# Antibody Fv designs against a cupin type-2 domain-containing protein

Target, a cupin type-2 domain-containing protein: MKTRYQDIAAYETKDGSEIRELMHPRLHGDGAQSLAEALVHAGACTALHRHPITEEIYHFTQGGGMMQMDSEEFPVTTGDTVRIPPGTAHRVRNTGNIPMRILCACTPPYSHEDTELLE

Starting Fv, numbered sequentially along each chain: VH: EVQLVESGAEVKKPGSSVKVSCMASGGKFRALIISWVRQAPGQGLEWMGGIRLVSGRTNYAQKFQGRVTITADASTSTVYMELSSLRSEDTAVYYCARLKESEKSLPPAYYMDVWGQGTTVTVSS VL: QSALTQPASLSGSPGQSITISCSGSSSNIGLNDGVSWYQQHPGKAPKLIIYDVDERPSGVSDRLSGSKSGTTASLTISGLQAEDEADYYCSSTDNWFRPVFGGGTKLTVL

Predicted complex (target, then binder):
């Protein structure tokens, strides 16, 4: 199974970021993982949220800003990779003037059911 | 549990604007998605638009694009819908509703589980 | 002109079952399992009675059930009662992530 970026519509998800589901078993056939691109507009901040069951890996492909994980904040920039363990509260703030783009890998696949807003 | 209370009835002249308020209580305001739905006398339900409060982003039905503006004031937990250039066919009951995301759907689908009581707007000369 | 097509009116006798259809397309009902149904009595706000095709909110009678096949959704009301007399609206989400409503069905219990 192969998907093409230009064929995938973006939608706004619970945390306020724009999401393109690049590969997801609910959409593209069975699999243990999902991959999405999140876009955070310049000056925007995602809502604090967590995934009780799902592990995420963020890989930043454009822009940068500040990331919060639980009680810690640290800078992120293009090329950075962050592992977000299950149950870890997290959000990102785009402190730049261009869109922040993040590849979000999820195991098990991303789900709305496993996404809790904390604010 | 979330409750939505709307402002009182309005009588307006053609060409004017109306701004209806929807006050939310019983939950985290920023977690809400608030939608506006109208119903002309004897007619069906018509989705106008909505706002996701965590981002402030709005989405409008094509029919209302350019005439409707949805805004929010977090300090008063209130969402507003303003409809401009009123015509007699804008006479309707205007509802606000909490929009929820389907847990079974990806990409997301939406449903409205909490409704305001409705605001009657009458446009007459 | 509604994106979703419902019969304008239906009627049934107390104790019978009726089914209200909601026909859409591959760009709405066929796209996802996010069909919802609303009941509206005269002078009242709509009330959510079915979401996610077949789920009932707390407090909604199990006489009401939903289903979907292809691009058509259905609401079935069994054991019709006088209080079921109301307008019924289906709703789905289209491929621009906007809610769309059916034109509504006036249900009369005779």
């Amino acid at each position: 199974m192969k998907t093409r970026y230009q064929d995938i519509a973006a939608y706004e998800t619970k945390d306020g970021s724009e999401i393109r589901e690049l590969m997801h078993p609910r959409l593209h056939g069975d699999g243990a993982q999902s991959l999405a691109e999140a876009l955070v507009h310049a000056g925007a901040c995602t809502a604090l949220h967590r995934h009780p069951i799902t592990e995420e890996i963020y890989h930043f492909t454009q822009g940068g800003g500040m990331m919060q994980m639980d009680s810690e904040e640290f800078p992120v920039t293009t090329g950075d990779t962050v592992r977000i363990p299950p149950g870890t509260a997290h959000r990102v703030r785009n402190t730049g003037n261009i869109p922040m783009r993040i590849l979000c890998a999820c195991t098990p696949p991303y789900s709305h059911e496993d996404t809790e807003l904390l604010e | 549990e979330v409750q939505l209370v709307e402002s009182g009835a309005e009588v307006k002249k053609p060409g004017s604007s109306v701004k209806v308020s929807c006050m939310a209580s019983g939950g985290k305001f920023r977690a809400l998605i608030i939608s506006w739905v109208r119903q002309a006398p004897g007619q069906g339900l018509e989705w106008m638009g909505g706002i996701r409060l965590v981002s402030g982003r709005t989405n409008y039905a094509q029919k209302f694009q350019g005439r409707v503006t949805i805004t929010a004031d977090a300090s008063t937990s209130t969402v507003y819908m303003e409809l401009s250039s009123l015509r007699s066919e804008d006479t309707a009951v205007y509802y606000c509703a909490r929009l929820k995301e389907s847990e079974k759907s990806l990409p997301p689908a939406y449903y409205m589980d909490v409704w305001g009581q409705g605001t009657t707007v009458t446009v007459s000369s | 002109q509604s994106a979703l097509t419902q019969p304008a009116s239906l009627s049934g006798s107390p104790g019978q079952s009726i089914t209200i259809s909601c026909s859409g397309s591959s760009s709405n009902i066929g796209l996802n399992d996010g069909v919802s149904w609303y009941q509206q009595h005269p002078g009242k706000a709509p009330k959510l009675i079915i979401y996610d095709v077949d789920e009932r909110p707390s407090g909604v009678s199990d006489r009401l059930s939903g289903s979907k096949s292809g691009t058509t959704a259905s609401l079935t009301i069994s054991g019709l009662q006088a209080e079921d007399e109301a307008d019924y609206y289906c709703s789905s989400t289209d491929n621009w992530f906007r809610p769309v409503f059916g034109g509504g069905t006036k249900l009369t219990v005779l």

All structures and binding outcomes here come from computation, not from experimental measurement.

Mutant 1. Glycine in place of heavy-chain Pro108, in CDR-H3, is predicted to compromise binding relative to the starting design, which serves as the reference. Neither can be placed on the target with confidence, so contacts offer no explanation. Proline restricts the backbone and glycine frees it, so a looser loop is one possible cause.

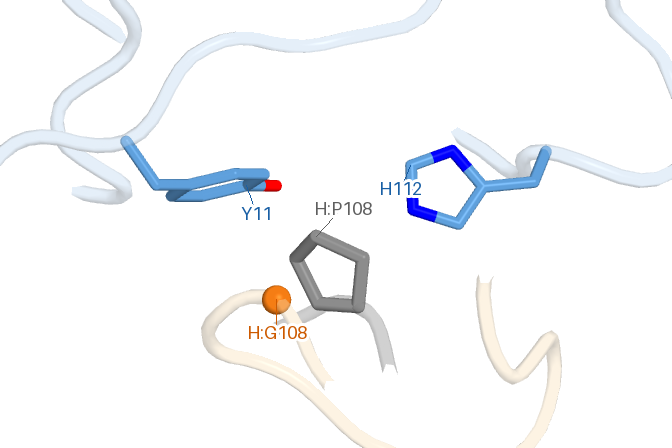
Glycine in place of heavy-chain Pro108, with target Tyr11 and His112; close-ups show the old side chain in gray, the new one in orange and target residues in blue. The close-ups each come from a single predicted structure, whose polar contacts are dashed; a bond that most other predictions lack is treated as absent in the text.

Mutant 2. With serine in place of heavy-chain Pro107, the neighboring CDR-H3 residue, predicted affinity is reduced. The binding position remains uncertain. As in mutant 1, the loop gives up a rigid, nonpolar ring, which may matter for its shape. The reference stays.

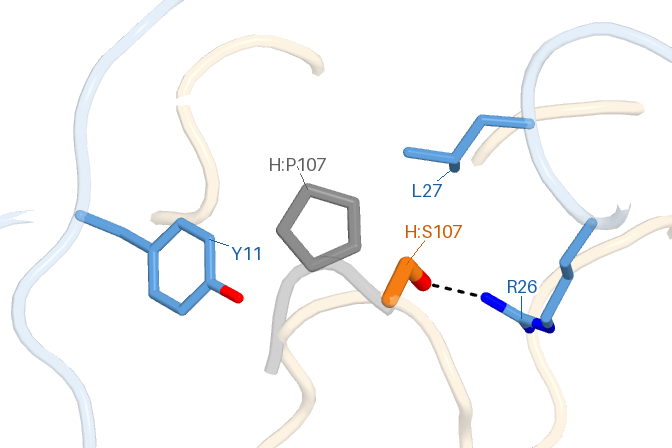
Serine in place of heavy-chain Pro107, with target Tyr11, Arg26 and Leu27.

Mutant 3. When aspartate is introduced in place of heavy-chain Lys28, in CDR-H1, modelled binding declines. A long, positive side chain becomes a short, negative one. That could be unfavorable against a target rich in acidic residues, but no reliable pose ties the loss to a particular partner. The edit is dropped.

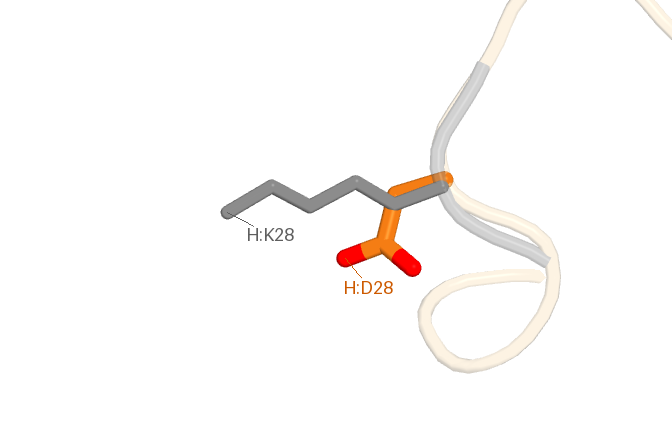
Aspartate in place of heavy-chain Lys28, with the old binder overlaid on the new pose and no target residue near enough to draw.

Mutant 4. Following substitution of glutamate in place of heavy-chain Pro108, expected binding is reduced, again without a dependable pose. Glycine and glutamate differ greatly in size and charge, yet both fare worse than proline. The simplest inference is that the loss of proline itself is the cost, and Pro108 stays.

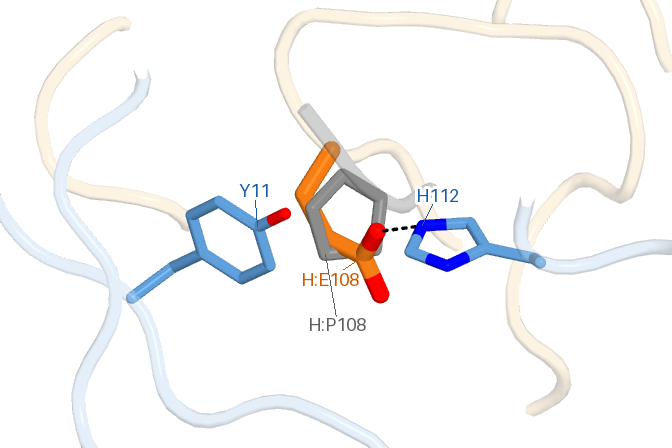
Glutamate in place of heavy-chain Pro108, with target Tyr11 and His112.

Mutant 5. The mutant with threonine in place of heavy-chain Ala31 is predicted to bind about as tightly as the reference. This CDR-H1 edit adds a little bulk and a hydroxyl, but the Fv still finds no settled position on the target. Alanine is retained.

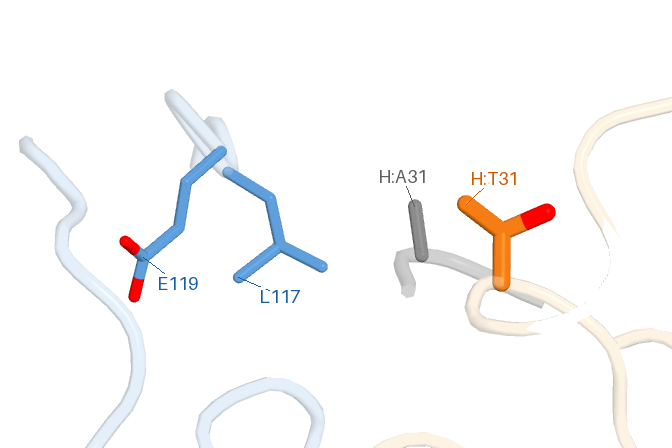
Threonine in place of heavy-chain Ala31, with target Leu117 and Glu119.

Mutant 6. For the mutant with histidine in place of heavy-chain Leu106, in CDR-H3, computed affinity holds steady. Exchanging a branched hydrocarbon for a small, polar ring leaves the pose unresolved, so no contacts can be compared. The reference is unchanged.

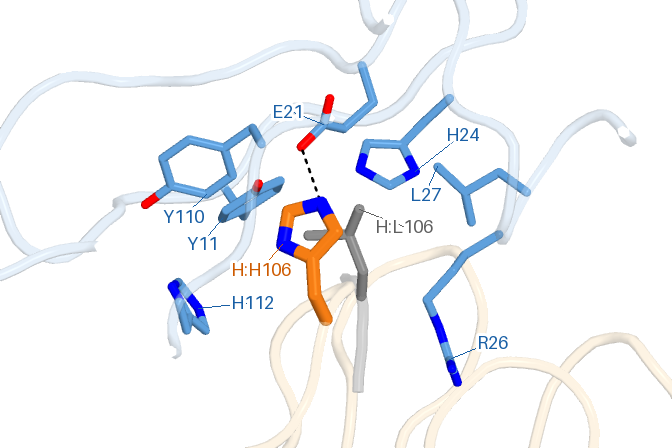
Histidine in place of heavy-chain Leu106, with target Tyr11, Glu21, His24, Arg26, Leu27, Tyr110 and His112.

Mutant 7. Tryptophan in place of heavy-chain Arg52, together with alanine in place of heavy-chain Pro107, appears in the model to compromise binding. CDR-H2 trades a positive charge for a bulky ring, while CDR-H3 loses a proline. The result agrees with mutant 2, but with paired edits and no trustworthy pose, neither can be singled out. Both are dropped.

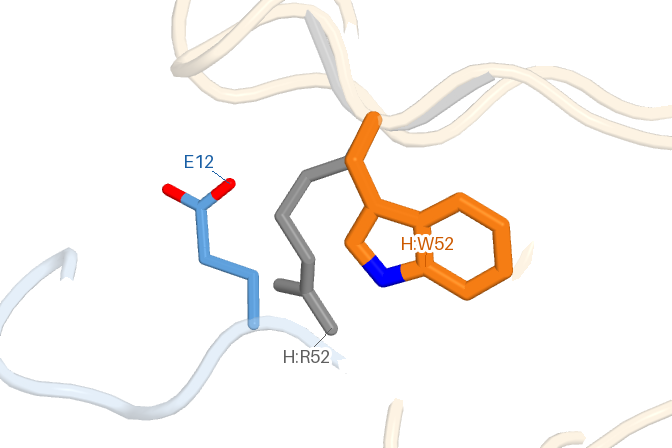
Tryptophan in place of heavy-chain Arg52, with target Glu12 and the old binder overlaid on the new pose.

Mutant 8. With glycine in place of heavy-chain Ser55, in CDR-H2, predicted affinity is reduced. The edit removes a hydroxyl that can form hydrogen bonds and makes the backbone more flexible. Either could contribute, and the uncertain pose cannot distinguish them. Serine stays.

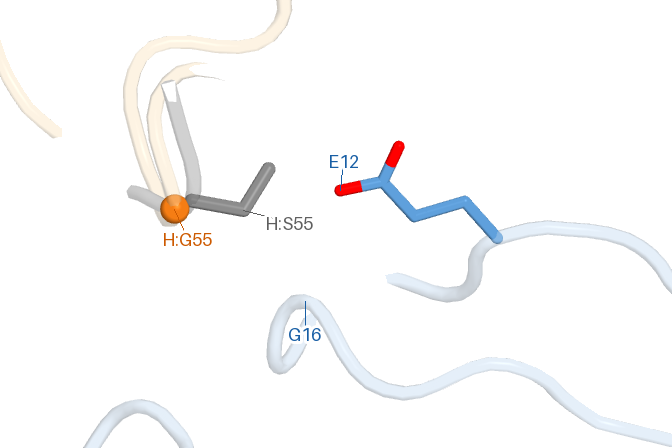
Glycine in place of heavy-chain Ser55, with target Glu12 and Gly16.

Mutant 9. When aspartate is introduced in place of heavy-chain Glu101, in CDR-H3, modelled binding holds steady. The side chain keeps its negative charge and shortens by a methylene group. The complex is still poorly defined, and the starting design remains the reference.

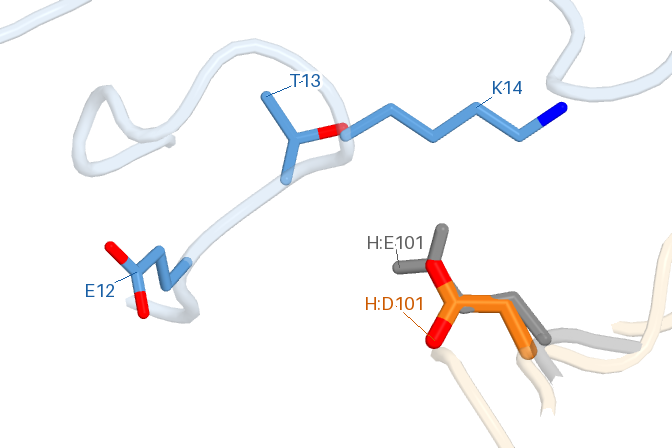
Aspartate in place of heavy-chain Glu101, with target Glu12, Thr13 and Lys14.

Mutant 10. Following substitution of tyrosine in place of heavy-chain Leu106, expected binding is enhanced. Where the leucine design has no reliable pose, this one docks with confidence. Tyr106 hydrogen-bonds to target Glu21 and rests against target His24, Tyr110 and His112, while its backbone hydrogen-bonds to target Arg26.

A broad ring with a polar tip plausibly suits this patch of aromatic and charged side chains. Histidine brings no gain in mutant 6, so a ring alone seems insufficient, and tyrosine's greater reach or its hydroxyl may make the difference. This mutant becomes the reference.

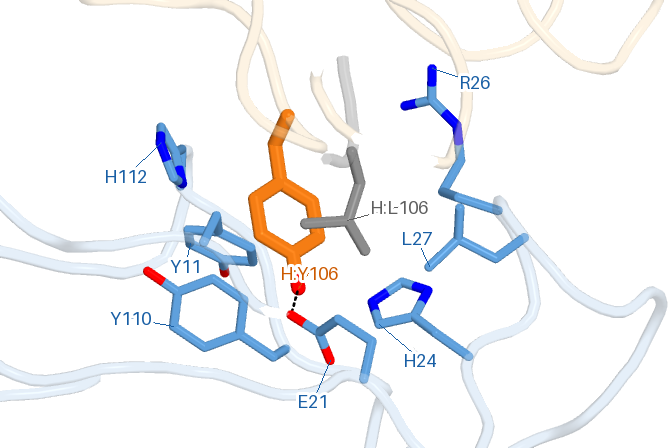
Tyrosine in place of heavy-chain Leu106, with target Tyr11, Glu21, His24, Arg26, Leu27, Tyr110 and His112.

Mutant 11. The mutant with lysine in place of heavy-chain Arg52 is predicted to bind more tightly than the reference. Arginine lies against target Glu12, forms a salt bridge with it and hydrogen-bonds to its backbone. Lysine keeps the packing and the bond to the backbone, but not the salt bridge.

The pose also shifts. Heavy-chain Arg30 now meets target Ala47, and heavy-chain Val54 meets target Lys14 and Asp15. Heavy-chain Arg57 loses its hydrogen bond to target His41, and heavy-chain Tyr106 loses its bonds to target Glu21 and Arg26. The slimmer lysine tip may let CDR-H1 and CDR-H2 settle into a fit that outweighs those losses. Lys52 is carried forward.

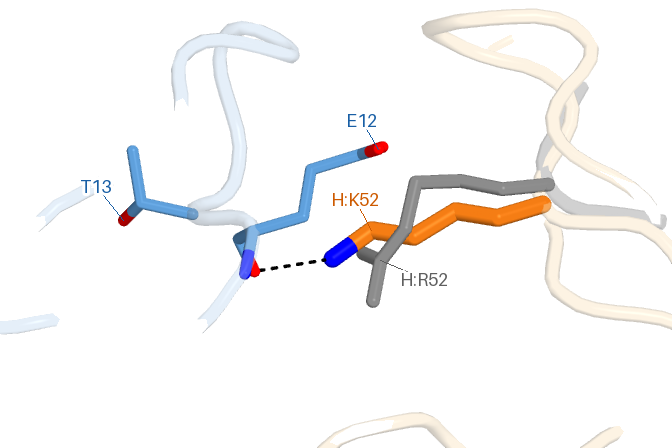
Lysine in place of heavy-chain Arg52, with target Glu12 and Thr13 and the old binder overlaid on the new pose.

Mutant 12. For the mutant with lysine in place of heavy-chain Glu103, in CDR-H3, computed affinity declines sharply. In the reference, Glu103 hydrogen-bonds through its backbone to target Arg26. It also lies against target Glu113 and hydrogen-bonds to that residue's backbone, despite their like charges.

Reversing the charge might seem to relieve a repulsion, yet the mutant loses its well-defined pose altogether. A likely reading is that the carboxylate is useful as a hydrogen-bond acceptor, a role lysine's amine cannot fill. Glu103 stays.

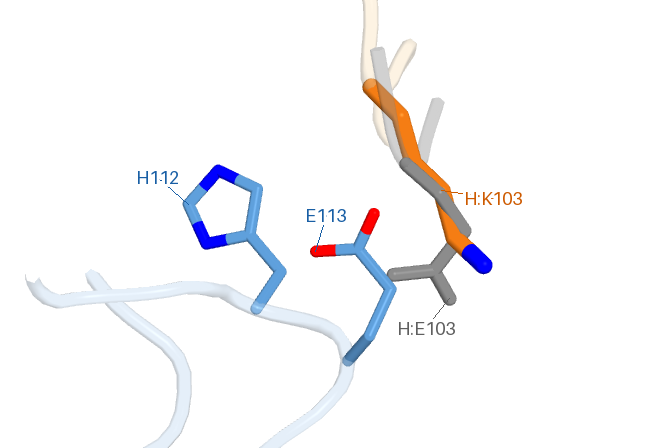
Lysine in place of heavy-chain Glu103, with target His112 and Glu113 and the mutant overlaid on the earlier design's pose.

Mutant 13. Threonine in place of heavy-chain Ser105, in CDR-H3, appears neutral for predicted binding. Serine hydrogen-bonds through its backbone to target His112, whereas threonine only grazes target Arg26 and His112. Heavy-chain Glu103 loses its backbone bond to target Arg26 but also its closeness to the like charge of target Glu113. These changes may offset one another, and the edit is not kept.

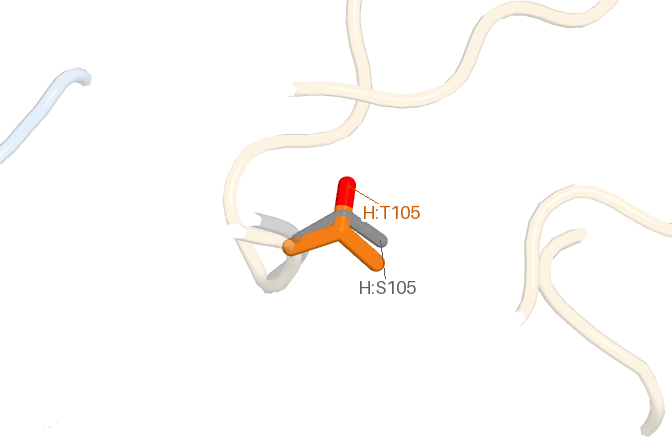
Threonine in place of heavy-chain Ser105, with no target residue near enough to draw.

Mutant 14. With histidine in place of heavy-chain Ser105, predicted affinity is improved. The backbone hydrogen bond to target His112 survives, and the gains appear at neighboring positions. Heavy-chain Glu103 now presses against target His112, while heavy-chain Tyr106 adds packing with target Ser111 and a hydrogen bond to target Glu113.

The histidine ring makes no evident contact of its own, so its effect is probably indirect. It may favor a loop shape that presents its neighbors better, which threonine, branched close to the backbone, does not. This mutant becomes the reference.

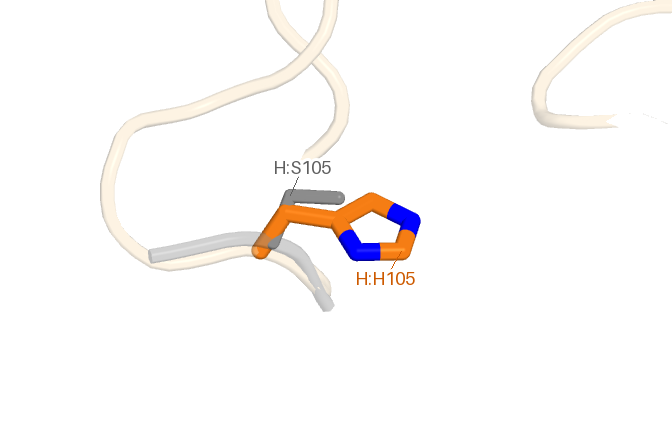
Histidine in place of heavy-chain Ser105, with no target residue near enough to draw.

Mutant 15. When arginine in place of heavy-chain Lys52 and aspartate in place of heavy-chain Glu101 are introduced together, modelled binding declines steeply. In the reference, Lys52 lies against target Glu12 and hydrogen-bonds to the backbone of target Glu12 and Thr13, while Glu101 only brushes target Glu12 and Lys14. The mutant can no longer be placed reliably.

Arginine is the likelier cause, since lysine outperforms it in mutant 11 and aspartate is neutral in mutant 9. However, mutant 10 docks with arginine present, and neither edit is tested alone on this reference, so the combination may be responsible. Both are dropped.

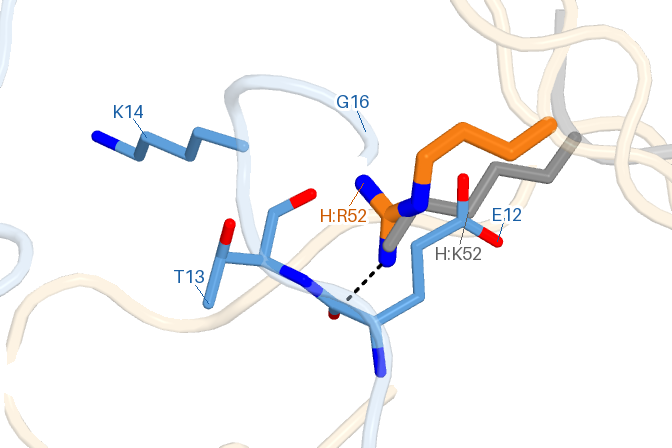
Arginine in place of heavy-chain Lys52, with target Glu12, Thr13, Lys14 and Gly16.

Mutant 16. Following substitution of aspartate in place of heavy-chain Glu101 and threonine in place of light-chain Pro99, expected binding is enhanced. Heavy-chain position 101 stays peripheral, exchanging faint contact with target Glu12 and Lys14 for faint contact with target His112. Light-chain position 99, in CDR-L3, has no persistent target contact before or after.

The gain appears at light-chain Asn95, which now hydrogen-bonds to the backbone of target Ala10 and sits against target Tyr11. Removing the proline may let CDR-L3 adjust, or the shorter acid may alter how CDR-H3 sits beside it. The credit cannot be divided, and both edits enter the reference.

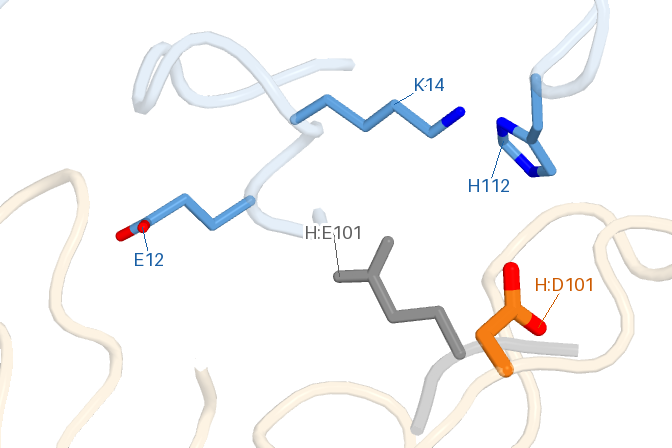
Aspartate in place of heavy-chain Glu101, with target Glu12, Lys14 and His112.

Mutant 17. The mutant with glutamate in place of light-chain Trp96, in CDR-L3, is predicted to bind less tightly than the reference. Tryptophan covers target Ala10, Tyr11, Glu12 and Glu18 and hydrogen-bonds to the backbone of Ala10. Glutamate only skims target Ala10, Tyr11 and Glu12.

Light-chain Asn95 also loses its hold on target Ala10 and Tyr11. Heavy-chain Lys52 gains a salt bridge to target Glu12, but heavy-chain Arg57 loses its own. The decline probably reflects the loss of the broad indole surface and the arrival of a negative charge beside an acidic patch. Trp96 stays.

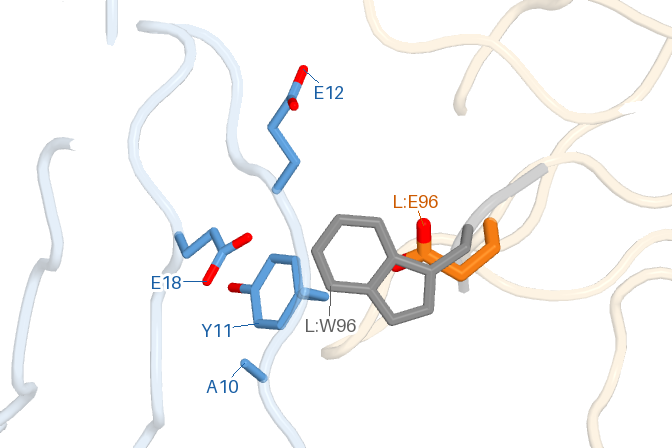
Glutamate in place of light-chain Trp96, with target Ala10, Tyr11, Glu12 and Glu18.

The best design overall is mutant 16, which carries heavy-chain Lys52, Asp101, His105 and Tyr106 and light-chain Thr99. It is predicted to bind far better than the starting design, and its interface is modelled with confidence.

Final sequence: VH: EVQLVESGAEVKKPGSSVKVSCMASGGKFRALIISWVRQAPGQGLEWMGGIKLVSGRTNYAQKFQGRVTITADASTSTVYMELSSLRSEDTAVYYCARLKDSEKHYPPAYYMDVWGQGTTVTVSS VL: QSALTQPASLSGSPGQSITISCSGSSSNIGLNDGVSWYQQHPGKAPKLIIYDVDERPSGVSDRLSGSKSGTTASLTISGLQAEDEADYYCSSTDNWFRTVFGGGTKLTVL

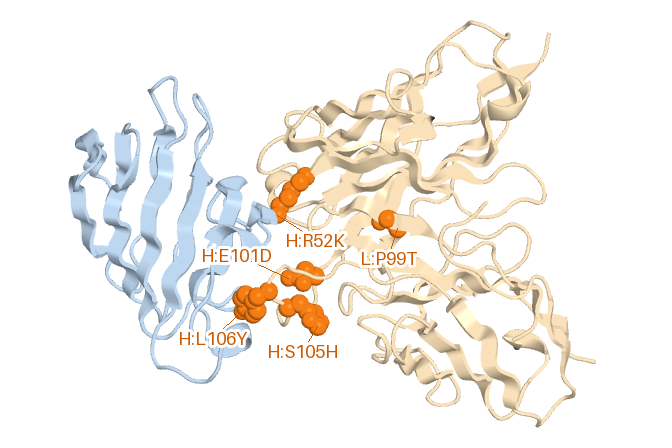
The whole final complex, with the target in pale blue, the binder in pale orange and side chains that differ from the start as orange spheres.

The predictions favor a binder that holds two neighboring areas of this target. One is the patch formed by target His24, Arg26, Leu27 and Tyr110 through His112. It favors a large aromatic side chain, here heavy-chain Tyr106, which lies against these residues and hydrogen-bonds to the backbone of target His112. Heavy-chain His105 seems to support that fit indirectly. Heavy-chain position 103 favors an acid, and in the final model Glu103 forms a salt bridge with target Lys14.

The other area runs from target Ala10 to Glu18 and favors rings, hydrogen-bond donors and positive charge. Light-chain Trp96 and Asn95 bond to the backbone of target Ala10 and, along with heavy-chain Pro107 and Pro108, pack against target Tyr11. Heavy-chain Lys52 bonds to the backbone of target Glu12 and Thr13, heavy-chain Ser55 bonds to target Glu12, and heavy-chain Arg57 pairs with target Glu12 and Glu18. Heavy-chain Val54 rests on target Lys14 through Gly16. Farther out, heavy-chain Arg30 meets target Ala47 and heavy-chain Lys28 bonds to the backbone of target Leu117.

The predictions disfavor lysine at heavy-chain 103 and glutamate at light-chain 96, and they prefer lysine to arginine at heavy-chain 52. They also argue against replacing either of these CDR-H3 prolines, or placing aspartate at heavy-chain 28 or glycine at heavy-chain 55, although that evidence comes from designs whose poses are uncertain.